The target is a protein from Kordia, or possibly one domain of it, annotated as bacteriocin-protection, YdeI or OmpD-associated. Its site is a surface of strands and loops that mixes aromatic and polar side chains, and the binder is a helical miniprotein of 74 residues.

Target sequence: MKKFTSVESYIQSFPEWEAKLRLLQNSILKNSNVTETLKWSIPVYTVNGKNVLGIGCFKSHIAIWFFHGALLKDEANMLVNAQEGKTQAMRHWKFTASDRIDEALVQQYVNEAIQHQLEGKTVVFKKESTVTLPEALANAFTTNTALKEAFQTLTNYKRKEYIEHIATAKREATQQRRLEKIIPMRRIQKIAHLKLTRT

Starting binder: EELTEEEIERFYIVLMEFLWRFDQNAEYKAEYGDGFSEEDKKMFSKYFSPEQIKKLAEWAKEDDELYELVKAAQ

A model of the two together, with the target as the first chain:
């Protein structure tokens, strides 16, 4: 990774993009609430120490990355997810060499992003409450309803602990042995004994 | 064996999404501390092969925060 000592040295290392990068920089720095910094070898703009946006520079384009881009109204339809469309919060705005930078529109997007941070707005974190069951445990639940019901009476902490103990085994036979060992535990001792078959 | 610009761009996209989860989301940080959920680690490995992850770690080696993020995502 090439290290830069400043945002100025970053911009200067991309002479074909320098004019566009300075238009973006100037548009961002018009807001007095933002702090310009260098993080991860890129320009990053913070509000009260929190990351709001970053700038990337590539052969075919430059980009603004909005950390909470999902909150932006985006009435001009400038923002894109990654090509695989899986980011909950991050959005980016790309500019090619032929694209004209509308500084007023950039300022509008940046001011909105900064205002969200000043107000403490975040994308609602979707808690992943579904723990992925190991196949050995999922299969046992289909044939042993008593085991499934006893497992559901456990606290979320204990449920996760047992799932992880089984799931860390890479071989099915080891997963079956670990599953067999947890069955006689106090909370599950009243469940019918799970008969494990070896193939 | 240098990372391509496409690989580096994809890494920054994934990094920004990871940083949102734990650095800028108090609920995520309360649940996972300084680590990542298994779903997020699976997302990281969906974008990068094990060989690409080795290249990313070597590429990130001189930036302590970035290097620790690459390691934590494995």
């Amino acid at each position: 990774m090439k290290k830069f000592t400043s945002v100025e040295s970053y911009i200067q290392s991309f002479p074909e993009w320098e004019a566009k990068l300075r238009l973006l920089q100037n548009s961002i720095l018009k807001n007095s609430n933002v702090t310009e910094t260098l993080k991860w070898s890129i320009p990053v703009y913070t509000v009260n120490g929190k990351n709001v946006l970053g700038i990337g520079c590539f052969k075919s384009h430059i980009a603004i990355w909005f950390f909470h881009g999902a909150l932006l109204k985006d009435e001009a339809n400038m923002l894109v997810n990654a090509q695989e469309g899986k980011t909950q919060a991050m959005r980016h705005w790309k500019f090619t060499a032929s694209d004209r930078i509308d500084e007023a529109l950039v300022q509008q997007y940046v001011n909105e992003a900064i205002q969200h941070q000043l107000e403490g707005k975040t994308v609602v974190f979707k808690k992943e409450s579904t723990v992925t069951l190991p196949e050995a445990l999922a299969n046992a639940f289909t044939t042993n309803t008593a085991l499934k019901e006893a497992f559901q009476t456990l606290t979320n902490y204990k449920r996760k602990e047992y799932i992880e103990h089984i799931a860390t085994a890479k071989r099915e036979a080891t997963q079956q042995r670990r599953l067999e060992k947890i069955i006689p535990m106090r909370r599950i001792q009243k469940i019918a004994h799970l008969k494990l078959t070896r193939t | 064996e240098e990372l391509t610009e496409e690989e580096i761009e994809r890494f920054y996209i994934v990094l920004m999404e990871f940083l949102w989860r734990f650095d800028q989301n108090a609920e995520y940080k309360a649940e996972y501390g300084d680590g990542f959920s298994e779903e997020d680690k699976k997302m990281f490995s969906k974008y990068f092969s094990p060989e690409q992850i080795k290249k990313l770690a070597e590429w990130a080696k001189e930036d302590d925060e970035l290097y620790e993020l690459v390691k934590a995502a494995q």

All structures and binding outcomes here are computer predictions, with none measured. Each design adds one mutation to the parent, the best binder up to that point.

## Design 1: p.Arg10Gln

Arg10, in the binder's first helix, has no lasting contact with the target. Relative to the parent, p.Arg10Gln does not alter the predicted association. Gln10 hydrogen-bonds to target Gln83, but binder Leu15 and Met16 lose contacts, which may offset the gain. The parent stays.

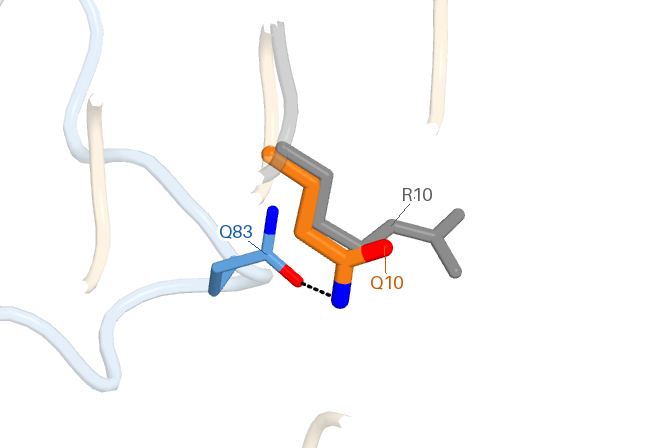
Position 10 in p.Arg10Gln beside Gln83, with the old side chain gray, the new one orange and the target blue. Each close-up shows one of several predicted models, with close polar atoms joined by dashes; the description keeps to bonds found in a majority of the models.

## Design 2: p.Leu19Ala

Leu19, further along that helix, rests against target Trp40 and Phe67. Carrying p.Leu19Ala, the binder forms a stronger predicted interaction than the parent. Ala19 touches only Trp40, while binder Leu69 now reaches that ring and binder Asp63 hydrogen-bonds to target Ser41. The smaller side chain may let the binder settle more closely around the tryptophan. This design becomes the parent.

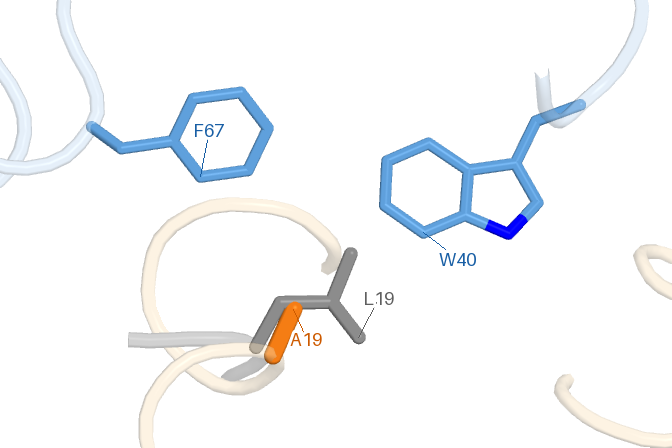
The site of p.Leu19Ala, with target Trp40 and Phe67.

## Design 3: p.Asp23Glu

Asp23, in the first helix, hydrogen-bonds through its backbone to target Lys50. With p.Asp23Glu, the binder is expected to bind as before. The longer acid bonds to target Asn51 instead, and binder Gln24 loses its bond to target Gln117. This looks like an even exchange of polar contacts, and Asp23 is kept.

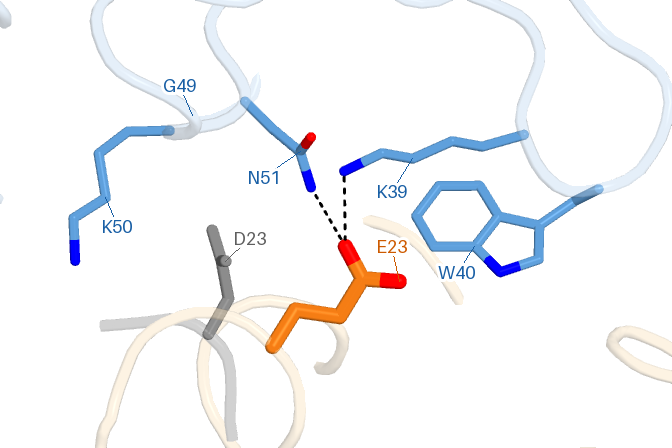
The site of p.Asp23Glu, with target Trp40, Lys50 and Asn51 among its neighbours.

## Design 4: p.Lys42Glu

Lys42, in the binder's third helix, does not engage the target. The mutation p.Lys42Glu leaves the modelled hold as it was. Glu42 finds no partner either, probably explaining why the charge reversal is tolerated. It is not carried forward.

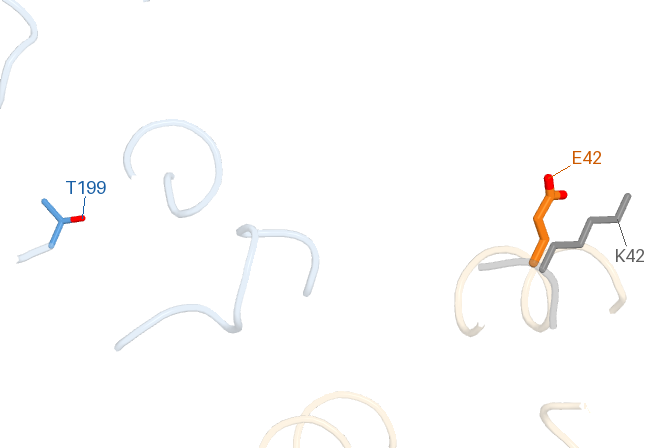
The site of p.Lys42Glu, with target Thr199.

## Design 5: p.Val14Met

Val14 belongs to the first helix but makes no persistent target contact. Carrying p.Val14Met, the modelled complex appears less stable than the parent's. Met14 also lacks a partner, yet the binder repositions, and its Glu5 and Glu17 lose contacts with target Ser60 and Gln88. The cause of the movement is unclear, and Val14 stays.

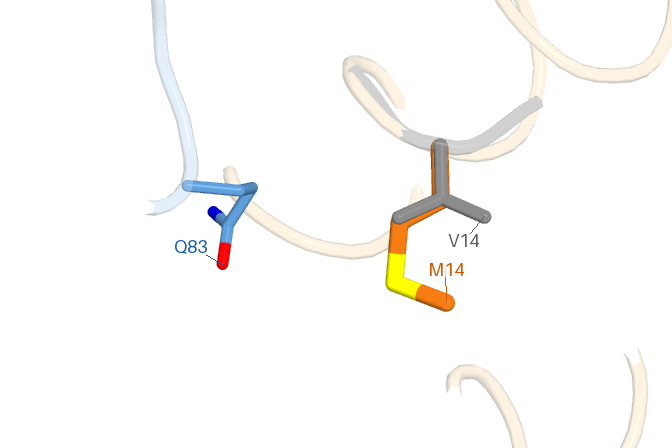
The site of p.Val14Met, with target Gln83.

## Design 6: p.Glu65Gln

Glu65, in the binder's fifth helix, lies against target Trp40 and hydrogen-bonds to it. The p.Glu65Gln variant is predicted to keep the parent's affinity. The amide bonds to the backbone of Trp40 instead, suggesting that a negative charge is dispensable here. The parent is unchanged.

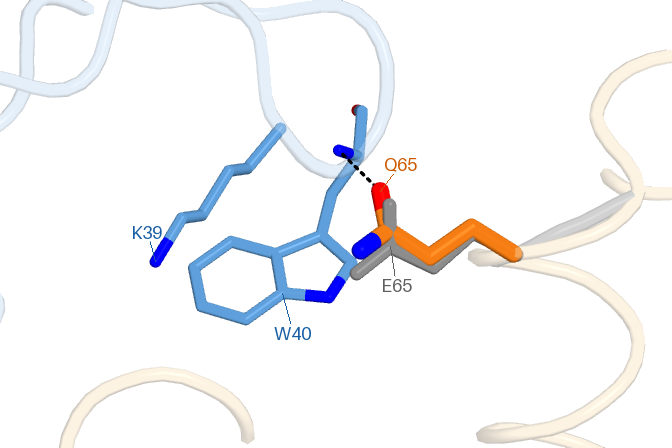
The site of p.Glu65Gln, with target Lys39 and Trp40 and the old binder overlaid on the new pose.

## Design 7: p.Tyr12Leu

Tyr12, in the first helix, sits against target Ile42 and Trp65 and hydrogen-bonds to the backbone of Trp40. Relative to the parent, p.Tyr12Leu greatly weakens the predicted association. Leu12 retains only Ile42, and the binder shifts. Tyrosine probably suits this spot because it pairs a broad ring with a hydroxyl, and leucine offers neither. Tyr12 is retained.

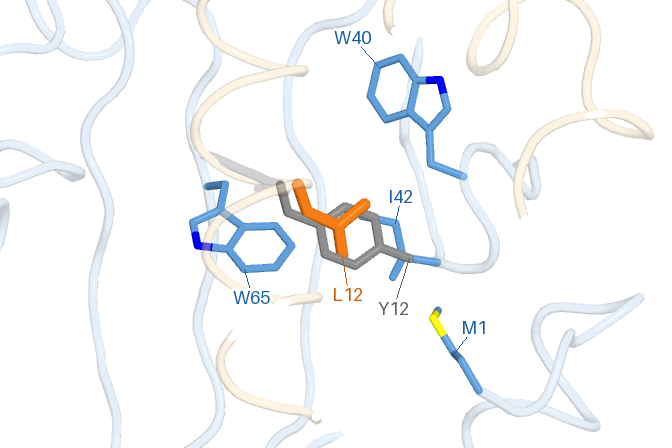
The site of p.Tyr12Leu, with target Met1, Trp40, Ile42 and Trp65.

## Design 8: p.Glu39His

Glu39, in the third helix, has no regular partner in the parent's complex. Carrying p.Glu39His, the binder forms a predicted interaction that matches the parent's. His39 meets target Tyr157, but this contact outside the main site apparently adds little, and other contacts are both gained and lost. Glu39 stays.

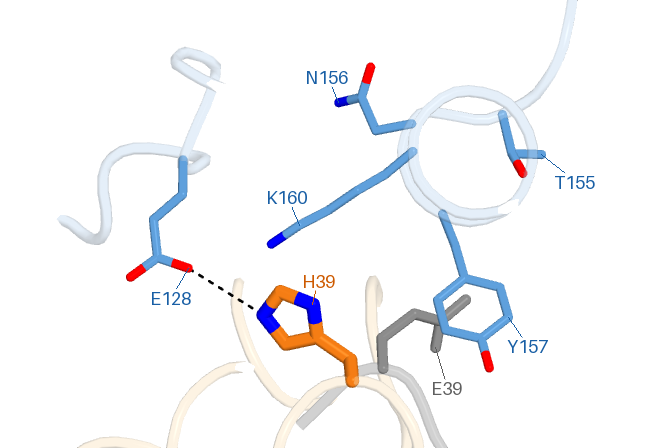
The site of p.Glu39His, with nearby target residues including Glu128, Tyr157 and Lys160.

## Design 9: p.Ile8Tyr

Ile8, early in the first helix, just grazes target Phe58. With p.Ile8Tyr, the binder is expected to bind far less readily. Tyr8 turns to target Met1, the binder moves, and its Trp59 and Asp63 lose contacts with that methionine. The large ring seems to intrude on an existing fit, so the mutation is dropped.

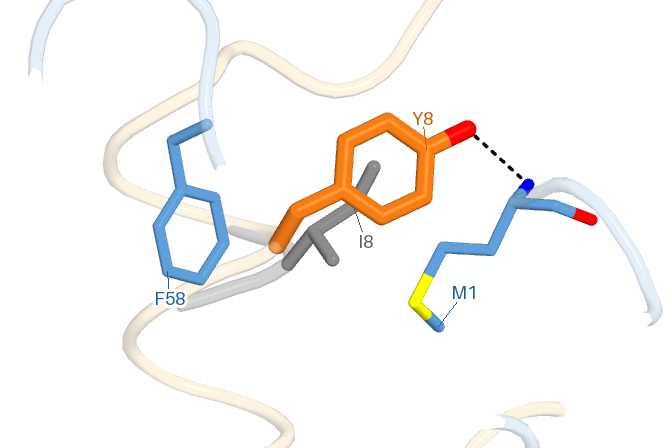
The site of p.Ile8Tyr, with target Met1 and Phe58.

## Design 10: p.Arg10Asn

In the present parent, binder Arg10 leans on target Gln83. The mutation p.Arg10Asn leaves the modelled hold much looser. Asn10 makes no lasting contact, the binder is displaced, and its Glu5 and Asp23 lose hydrogen bonds. Unlike arginine or glutamine, asparagine may be too short to reach Gln83, and it is also less suited to helices. Arg10 remains.

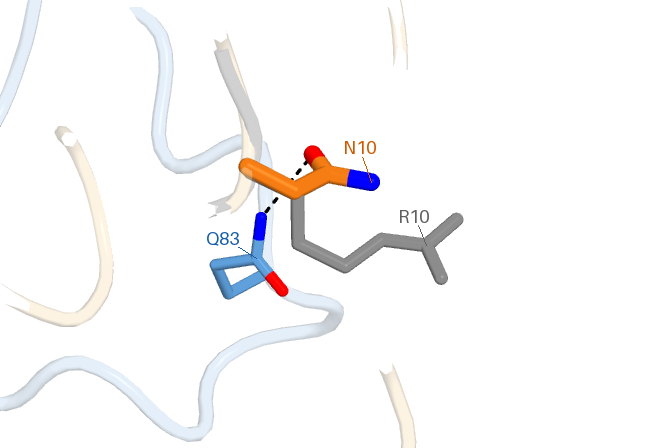
The site of p.Arg10Asn, with target Gln83.

## Design 11: p.Glu17Asp

Glu17, in the first helix, touches target Thr87 and Gln88 and hydrogen-bonds to the backbone of Gln88, Ala89 and Met90. Carrying p.Glu17Asp, the modelled complex appears more stable than the parent's. Asp17 keeps those bonds and lies against Thr87 and Met90. Binder Trp20 now reaches target Val123, and binder Asp23 engages Asn51. The shorter acid may draw the helix closer while still accepting bonds from the loop's backbone amides. This design becomes the parent.

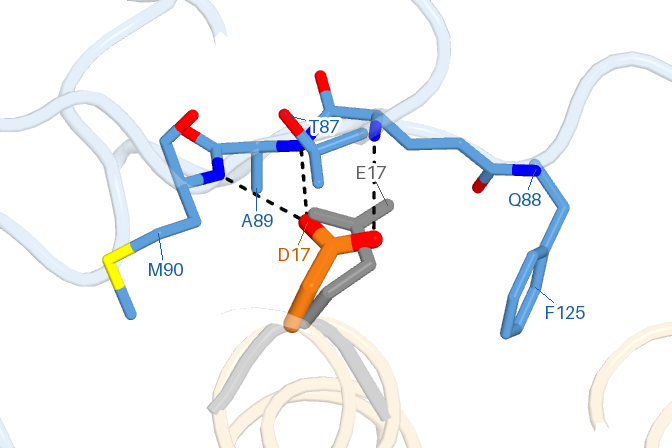
The site of p.Glu17Asp, with target Thr87, Gln88, Ala89, Met90 and Phe125.

## Design 12: p.Ser49Thr

Ser49 occupies a binder loop away from the target. The p.Ser49Thr variant is predicted to retain the parent's affinity. Thr49 is equally uninvolved, so its extra methyl group presumably matters little. The parent stands.

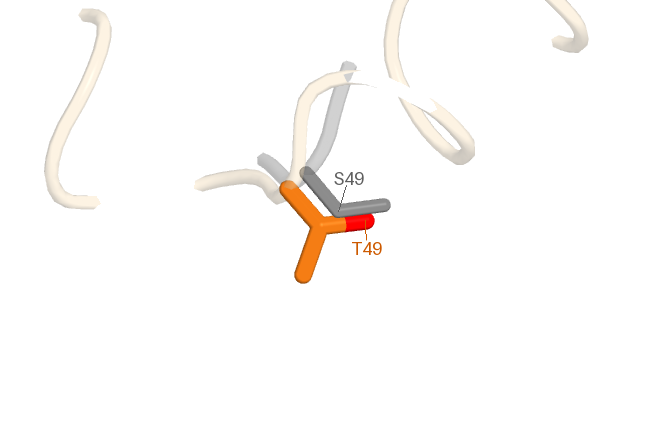
The site of p.Ser49Thr, with no target residue near enough to draw.

## Design 13: p.Ala60Gly

Ala60, in the binder's fourth helix, brushes target Met1. Relative to the parent, p.Ala60Gly sharply weakens the predicted association. Gly60 loses that touch, residues from the binder's first helix meet Met1, and binder Glu5 loses its bonds to target Ser60. Glycine may loosen the helix and disturb the binder's packing. Ala60 is kept.

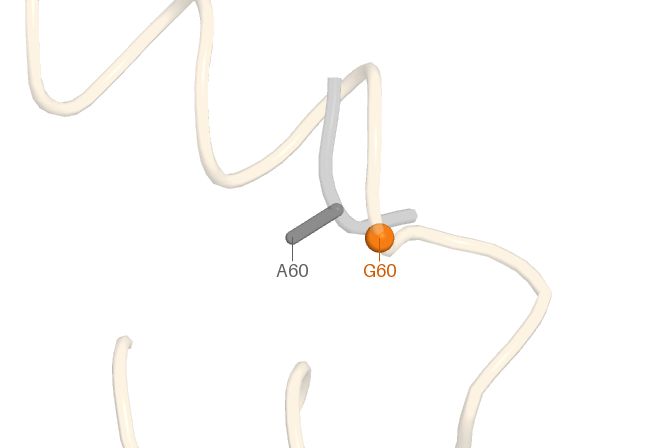
The site of p.Ala60Gly, with the old binder overlaid on the new pose and no target residue near enough to draw.

## Design 14: p.Ser45Ala

Ser45, in the third helix, has no sustained target contact. Carrying p.Ser45Ala, the binder forms a weaker predicted interaction than the parent. Ala45 makes no contact either, and the interface offers no explanation for the decline. The mutation is set aside.

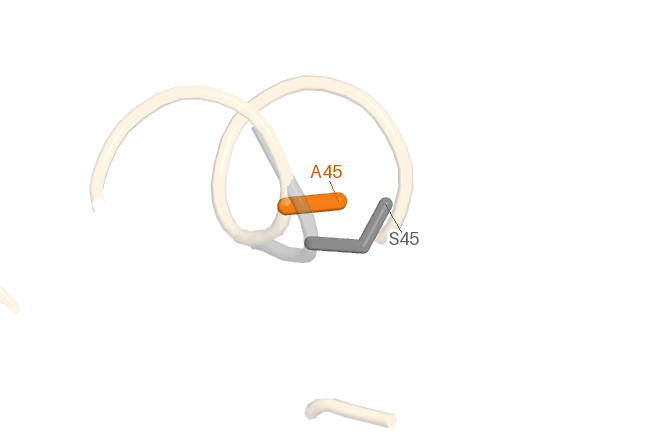
The site of p.Ser45Ala, with no target residue near enough to draw.

## Design 15: p.Ser37Lys

Ser37, in the loop before the third helix, does not engage the target. With p.Ser37Lys, the binder is expected to bind much less readily. Lys37 only skims target Glu128, while the binder shifts and its Glu5, Met16 and Asp23 lose contacts. A serine here can cap the following helix, so losing that support is one possible cause. Ser37 stays.

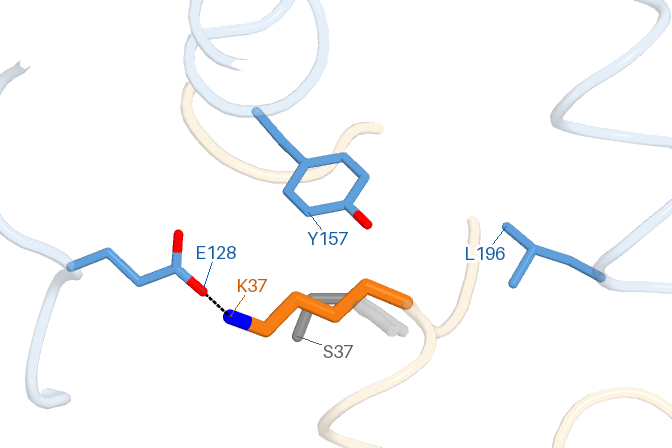
The site of p.Ser37Lys, with target Glu128, Tyr157 and Leu196 and the old binder overlaid on the new pose.

## Design 16: p.Arg10Gln

Binder Arg10 still rests against target Gln83, in a parent that now carries Ala19 and Asp17. Here p.Arg10Gln leaves the modelled hold looser. Gln10 touches and hydrogen-bonds to Gln83, but binder Glu5 loses its bonds to target Ser60, and binder Arg21 leaves Phe125. The same mutation is neutral in the starting binder, where Arg10 lacks a partner, so its cost seems to depend on the background. Arg10 is retained.

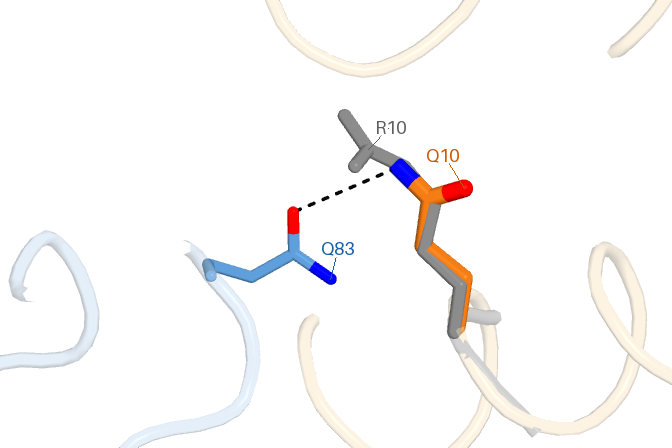
The site of p.Arg10Gln in this parent, with target Gln83.

## The resulting binder and its site

The best binder is design 11, which combines p.Leu19Ala and p.Glu17Asp. Its predicted binding is far better than that of the starting binder, and its interface is modelled with confidence.

Final binder: EELTEEEIERFYIVLMDFAWRFDQNAEYKAEYGDGFSEEDKKMFSKYFSPEQIKKLAEWAKEDDELYELVKAAQ

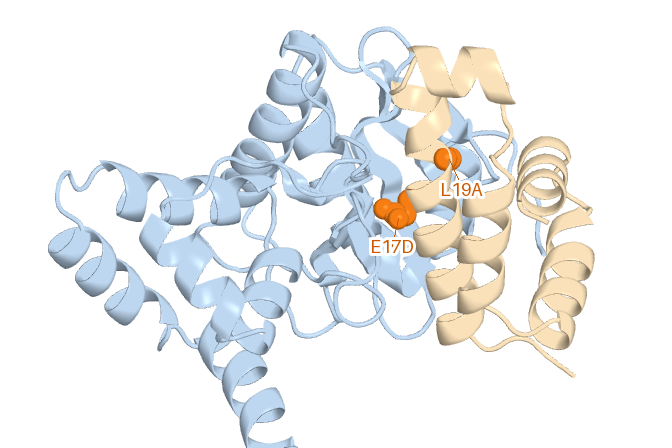
The whole final complex, with the target pale blue, the binder pale orange and the side chains changed from the start as orange spheres.

The predictions favor an interface carried by the binder's first helix. Position 12 wants tyrosine's ring and hydroxyl, position 17 a short acid facing the backbone of target Gln88 to Met90, and position 19 a small side chain. Arginine does best at position 10, opposite target Gln83, and isoleucine outperforms a bulky ring at position 8.

Other contacts are prominent but untested by mutation. Binder Met16 lies among target Trp40, Trp65, Phe67 and Met90, binder Trp20 spans His68, Val123 and Phe125, and binder Glu5 and Glu9 bond to the loop from Lys59 to His61. Binder Trp59, Asp63, Leu66 and Leu69 form a second patch around target Met1 and Trp40.

The predictions disfavor glycine at binder position 60, methionine at 14, lysine at 37 and alanine at 45, although these positions scarcely touch the target. New hydrogen bonds and outlying contacts bring no predicted gain on their own account; this site responds best to modestly shorter side chains at positions 17 and 19, with the surrounding anchors left in place.